# Reshaping a nanobody against an Mth938-like protein

The target is an Mth938-like domain-containing protein from Candidatus Mesenet.

Target sequence: MDITPIISDNKKIIDGYKEWCFIINNEEYKGSVIVFPERVVLFPELDINNMDHLLRFLNVETEVILVGTGAMHISPHLSVIDHIRKQSLSFEFMSTGAACRTYNVLLSEGRYVIAILMAI

Starting nanobody: QVQLVESGGGSVQAGGSLRLSCAASGTLSSIYALGWFRQAPGKEREGVAALSTEDGRTYYADSVKGRFTVSLDNAKNTVYLQMNSLKPEDTALYYCAASEWFAFNLLSERVVDYWGQGTQVTVSA

Predicted complex (target, then binder):
């Protein structure tokens, strides 16, 4: 029995990444992006230490928010961490590559996940 | 630019072995995956085996696991496909492929940037 969900054609799947680029459903996106299951948003000014950037795209359906911090994992400023704790949502900071991988896994499990990805 | 040149194709009887070679040249510093695809007559091209140049991990289609081995000789910039226990179903035009992406499915054509011209493998019953 196959218990792994199959991702539908409508869902945005991250195929890969390289310096300054992502390939998502066979389309290239240059620069930082926000990836939703249903759409991709370019966000070239993305700053993980800017709470307005992190909170701008939240919605009531969001179960997990992954933040890809670039080539290496970087913790945001303590003020960002403290502010996030006031939210009932799960923010997870990791390298962009790890965030891409985790996003695809959670999406395949049927979770509503958002990936906020700094380009590497 | 990257150029890929395959060799080693040919005809063999079922149960036999062949070793394909793919010589890569050009700007290789940005290549993060090397691998092999094949296309049988009347079918779509499918991924066979791939290797990540970053960590050396290998990936195989289910139909070839245990029979085929992909490897890389960094000194010669040559990727090999050792094909053992060949079956008539393995008959196809085999393509070398290279990717500039850190890809999550290395057997997918969606991430391939460079293709060789192909080498024919024919396995007779």
């Amino acid at each position: 029995m196959d218990i792994t969900p199959i991702i539908s054609d409508n869902k945005k799947i991250i195929d890969g990444y390289k310096e300054w680029c992502f390939i998502i459903n066979n389309e290239e996106y240059k620069g930082s992006v926000i990836v939703f299951p249903e759409r991709v948003v370019l966000f070239p000014e993305l700053d993980i230490n800017n709470m307005d950037h992190l909170l701008r795209f939240l919605n009531v359906e969001t179960e997990v928010i992954l933040v890809g911090t670039g080539a290496m994992h970087i913790s945001p400023h303590l003020s960002v961490i403290d502010h996030i704790r006031k939210q009932s949502l799960s923010f997870e900071f990791m390298s962009t590559g790890a965030a891409c991988r985790t996003y695809n896994v959670l999406l395949s499990e049927g979770r509503y996940v958002i990936a906020i990805l700094m380009a590497i | 630019q990257v150029q890929l040149v395959e060799s080693g194709g040919g005809s063999v009887q079922a149960g036999g072995s062949l070793r394909l070679s793919c010589a890569a040249s050009g700007t290789l510093s940005s290549i993060y995956a090397l691998g092999w695809f094949r296309q049988a007559p009347g079918k779509e091209r499918e991924g066979v085996a791939a290797l990540s140049t970053e960590d050396g991990r290998t990936y195989y289609a289910d139909s070839v696991k245990g029979r085929f081995t992909v490897s890389l000789d960094n000194a010669k910039n040559t990727v090999y496909l050792q094909m053992n226990s060949l079956k008539p179903e393995d008959t196809a035009l085999y393509y070398c492929a290279a990717s500039e992406w850190f890809a999550f499915n290395l057997l997918s054509e969606r991430v391939v940037d460079y293709w060789g011209q192909g080498t024919q493998v024919t396995v007779s019953a």

All structures and binding outcomes here are computed predictions, untested by experiment.

## CDR1 and the heart of CDR3

The first mutant changes the nanobody's tyrosine 32 to lysine, in CDR1, where the tyrosine makes no lasting contact with the target. The swap is predicted to strengthen binding, and this mutant becomes the working design. Lys32 has no steady partner either, so the contacts do not explain the gain.

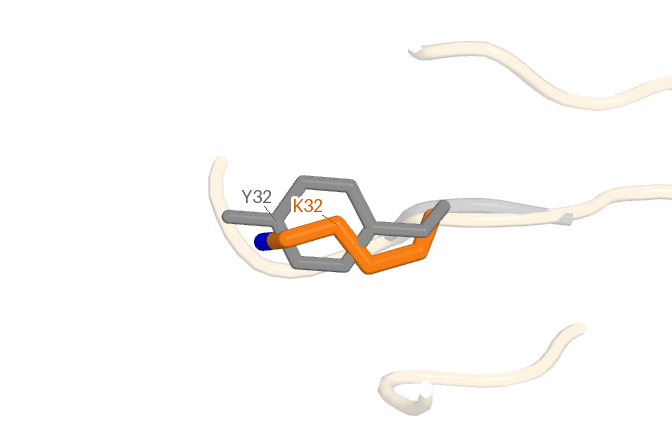
Tyrosine 32 to lysine, with the old side chain gray and the new one orange; target residues, blue in close-ups, are too distant to appear here. The close-ups each come from a single predicted structure, whose polar contacts are dashed; the text goes by what most predictions agree on, which may be fewer bonds.

In CDR3, the next mutant changes glutamate 100 to lysine and phenylalanine 104 to lysine. Glu100 forms a salt bridge with target Lys18. Phe104 lies against target Ile14, Asp15, Gly16, Tyr17, Cys100 and Arg101, and its backbone hydrogen-bonds to that of Asp15. The pair is expected to reduce affinity sharply, and no reliable binding pose emerges. Repulsion from Lys18 and a charge placed at a packed site are both plausible causes.

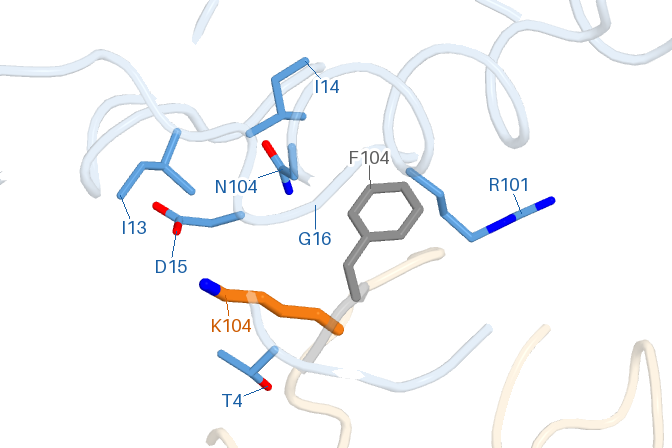
Phenylalanine 104 to lysine, near target Ile14, Asp15, Gly16, Arg101 and Asn104.

Changing glutamate 100 to valine alters only the partner of target Lys18. This mutant is predicted to bind worse than the working design. Val100 just grazes the lysine, and the likely cost is the salt bridge, which an uncharged side chain cannot form.

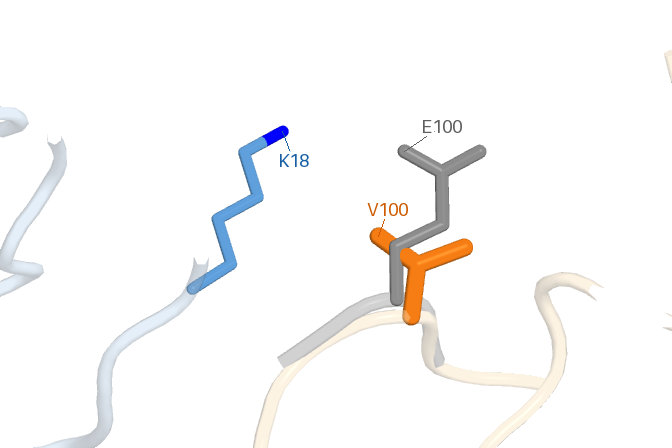
Glutamate 100 to valine, beside target Lys18.

One position along comes tryptophan 101 to valine. The tryptophan spreads across the target's strands, touching Tyr17, Lys18, Cys21, Phe22, Ile23 and Glu28. The swap is predicted to weaken binding. Val101 reaches only target Gly16, Tyr17 and Ile23, which suggests that this surface needs the breadth of a large ring as well as nonpolar character.

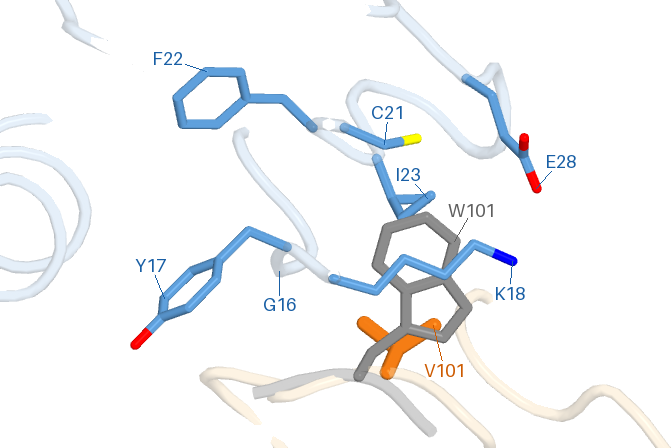
Tryptophan 101 to valine, with target residues including Tyr17, Lys18, Cys21, Phe22, Ile23 and Glu28.

## Between the target's strand and helix

The next swap is phenylalanine 104 to methionine. The ring sits between the target's strand at Asp15 to Tyr17 and its helix at Cys100 and Arg101. Methionine is expected to enhance affinity, and it joins Lys32 in the working design. Met104 keeps the backbone hydrogen bond and all the packing partners except target Gly16. A flexible nonpolar chain may settle into this space more easily than a rigid ring.

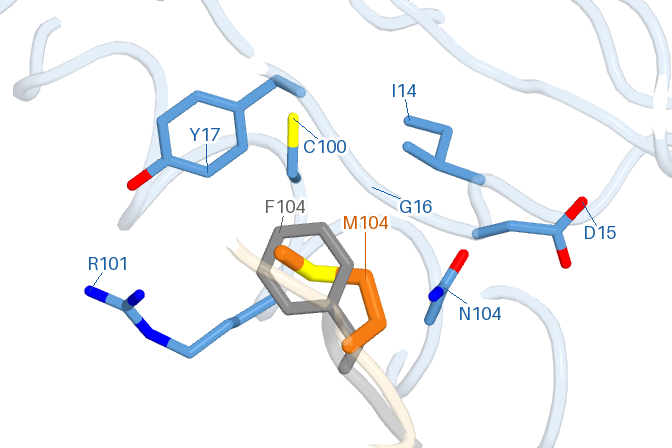
Phenylalanine 104 to methionine, among target Ile14, Asp15, Tyr17, Cys100 and Arg101.

Another mutant combines methionine 104 to aspartate with asparagine 105 to tyrosine. Met104 spans strand and helix, while Asn105 only brushes target Asp15. Much worse binding is predicted, and the nanobody cannot be placed with confidence. A carboxylate would probably be costly to bury near Asp15, though the bulky tyrosine may also contribute.

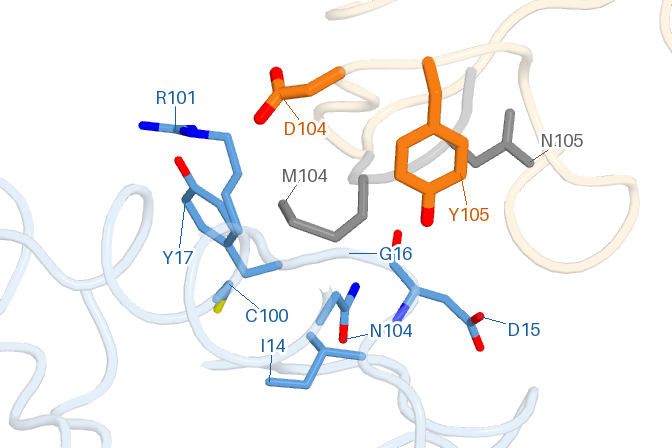
Methionine 104 to aspartate and asparagine 105 to tyrosine, laid onto the earlier design's pose near target Asp15, Tyr17, Cys100 and Arg101.

Tryptophan 101 to glutamine is then paired with methionine 104 to valine, replacing both the ring on the target's strands and the chain that reaches its helix. Together they are predicted to weaken binding greatly. No dependable pose remains. Shrinking both side chains probably removes too much nonpolar packing, although their effects cannot be separated.

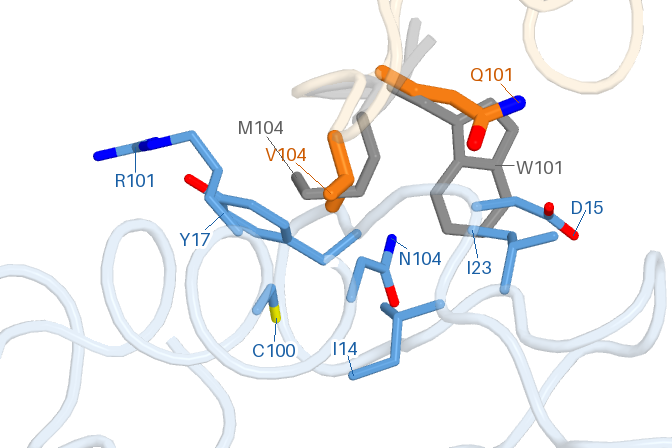
Tryptophan 101 to glutamine and methionine 104 to valine, with target Asp15, Tyr17, Ile23, Cys100 and Arg101.

The next mutant changes methionine 104 to isoleucine, at the same strand and helix site, and valine 111 to isoleucine, where the valine rests against target Asp15. It is predicted to bind worse. Ile104 adds a contact with target Asn104, and Ile111 adds one with target Ile23. However, the backbone hydrogen bond to Asp15 disappears, as does the salt bridge from nanobody Glu100 to target Lys18. The new shapes may shift the loop, trading polar bonds for less useful packing.

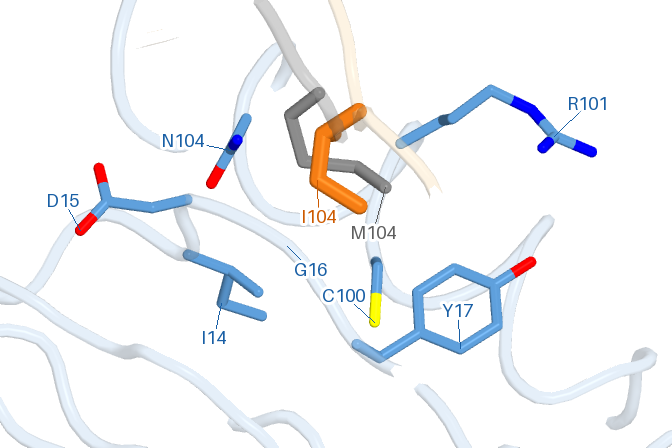
Methionine 104 to isoleucine, among target Ile14, Asp15, Tyr17, Cys100, Arg101 and Asn104.

## Along the CDR3 loop

Leucine 106 to proline and aspartate 113 to serine come together, at CDR3 positions with no persistent target contact. The pair is expected to enhance affinity, and both swaps enter the working design. Neither new residue holds on to the target, but nanobody Lys32 now forms a salt bridge with target Glu19. Proline may stiffen the loop, or removing the aspartate may free Lys32 to face the target. Neither swap can be credited alone.

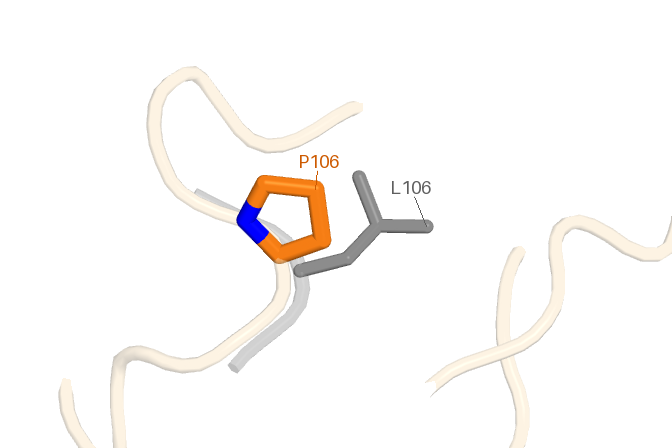
Leucine 106 to proline, with no target residue near enough to draw.

On this background comes methionine 104 to tyrosine. The methionine now lies against target Asp15, Tyr17, Cys100 and Arg101. The mutant is predicted to bind far worse. Tyr104 retains the backbone hydrogen bond but packs only against the helix, at target Arg101 and Asn104. Since phenylalanine fits here in the starting design, the added hydroxyl may be what turns the ring away from the strand.

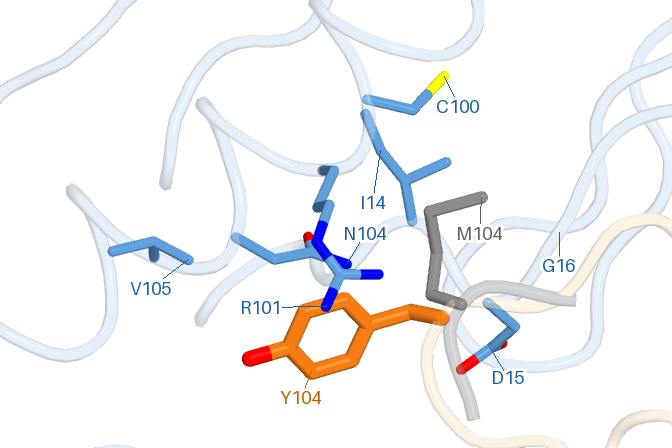
Methionine 104 to tyrosine, near target Asp15, Cys100, Arg101, Asn104 and Val105.

The neighbouring swap, alanine 103 to glutamate, replaces a residue that lightly touches target Asp15 and Gly16. It is expected to reduce affinity substantially. Glu103 only skims Asp15, while nanobody Met104 gains a contact with Gly16. These small shifts hardly explain so large a loss, but a longer, negative side chain may be unwelcome beside the aspartate.

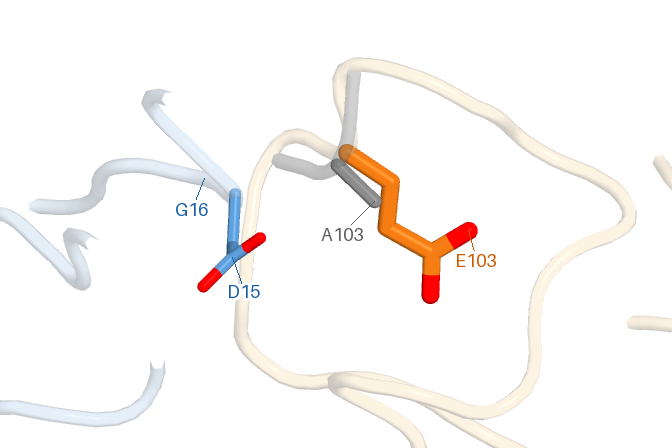
Alanine 103 to glutamate, beside target Asp15 and Gly16.

Methionine 104 to serine again replaces the side chain lying between target Tyr17 and the helix. This swap is predicted to weaken binding. Ser104 keeps the backbone bond to target Asp15 and adds a hydrogen bond to the backbone of target Ile14, but the packing is gone. The extra bond apparently cannot make up for it.

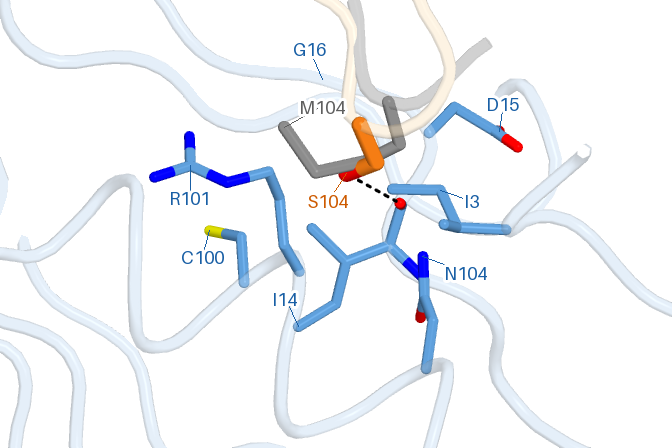
Methionine 104 to serine, with target Ile14, Asp15, Cys100 and Arg101.

## Around the target's Asp15 and Lys18

Further along CDR3, arginine 110 to lysine changes a residue that leans on target Asp15 and forms a salt bridge with it. Predicted affinity is essentially unchanged, and the working design keeps arginine. Lys110 makes only glancing contact with target Asp15, Ile23 and Asn26. A positive charge in the vicinity may therefore matter more than the exact bridge.

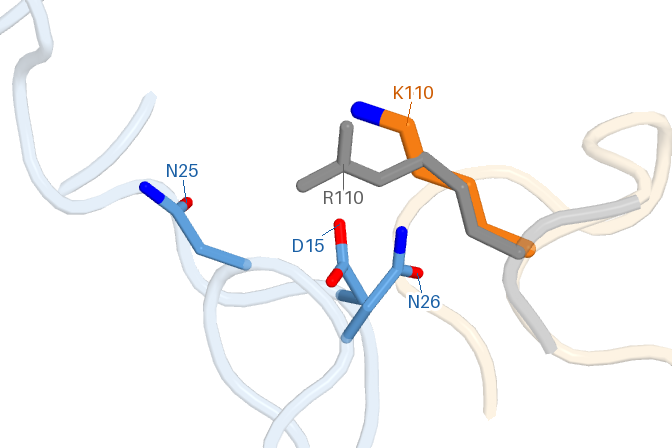
Arginine 110 to lysine, near target Asp15, Asn25 and Asn26.

Arginine 110 to glutamate changes the same partner of target Asp15. The prediction is for worse binding. Glu110 puts its negative charge close to the aspartate, so repulsion probably replaces the attraction that either arginine or lysine can offer.

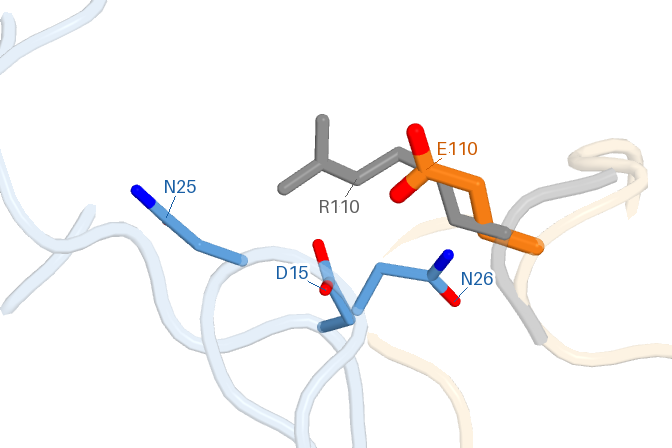
Arginine 110 to glutamate, near target Asp15, Asn25 and Asn26.

The next mutant changes methionine 104 to proline. Met104 meets the target's strand and helix through its side chain and bonds to Asp15 through its backbone. The swap is expected to reduce affinity. Pro104 touches only target Cys100 and Arg101, and the backbone bond is lost. Proline has no amide hydrogen to donate and restricts the backbone, which likely spoils pairing with the strand.

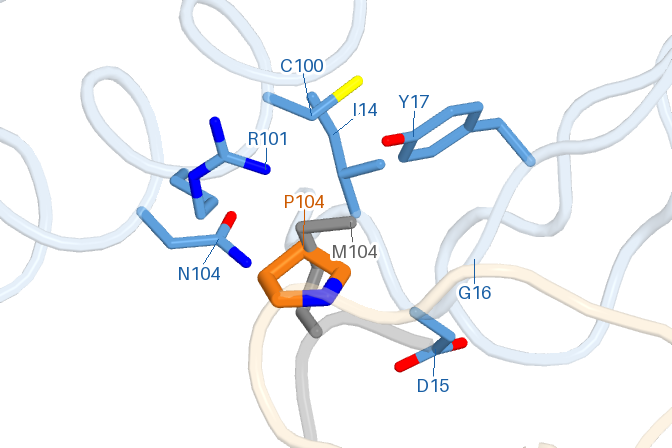
Methionine 104 to proline, among target Asp15, Tyr17, Cys100 and Arg101.

Glutamate 100 to tryptophan replaces the residue bridging to target Lys18. This mutant is predicted to bind worse. Trp100 rests against the lysine but offers no opposite charge. As with valine at this position, the missing salt bridge is the likely reason.

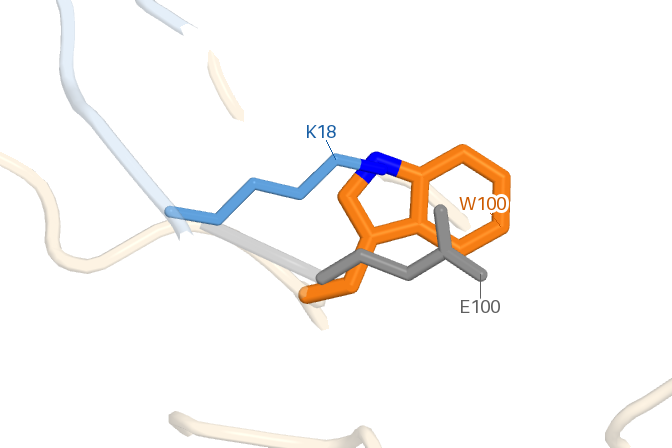
Glutamate 100 to tryptophan, beside target Lys18.

## The whole interface

The best design overall carries tyrosine 32 to lysine, phenylalanine 104 to methionine, leucine 106 to proline and aspartate 113 to serine. It is predicted to bind far better than the starting nanobody, and its interface is modelled with confidence.

Final nanobody: QVQLVESGGGSVQAGGSLRLSCAASGTLSSIKALGWFRQAPGKEREGVAALSTEDGRTYYADSVKGRFTVSLDNAKNTVYLQMNSLKPEDTALYYCAASEWFAMNPLSERVVSYWGQGTQVTVSA

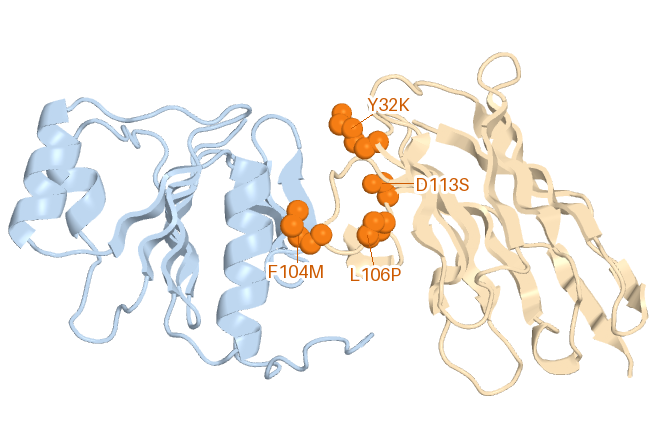
The final complex, with the target pale blue, the nanobody pale orange and the side chains that differ from the start as orange spheres.

The predictions favor a binder whose CDR3 pairs with the target's strand, backbone to backbone, from Phe102 to target Tyr17 and from Met104 to target Asp15. Packing comes from a broad aromatic ring at binder position 101 and a flexible, unbranched nonpolar chain at 104. Phe102 adds support against target Tyr17 and Ile120, as does Val111 against target Asp15.

Around that core, they favor complementary charges: glutamate at binder position 100 for target Lys18, arginine or lysine at 110 near target Asp15, and lysine at 32 for target Glu19. Binder Pro106 and Ser113 are favored as a pair, apparently acting indirectly.

The predictions argue against shrinking the binder's Trp101, removing the negative charge at 100, or placing an acid near target Asp15 at binder position 103 or 110. At binder position 104, they disfavor tyrosine, serine and proline, and probably also charged or beta-branched residues, though those appear only alongside other swaps.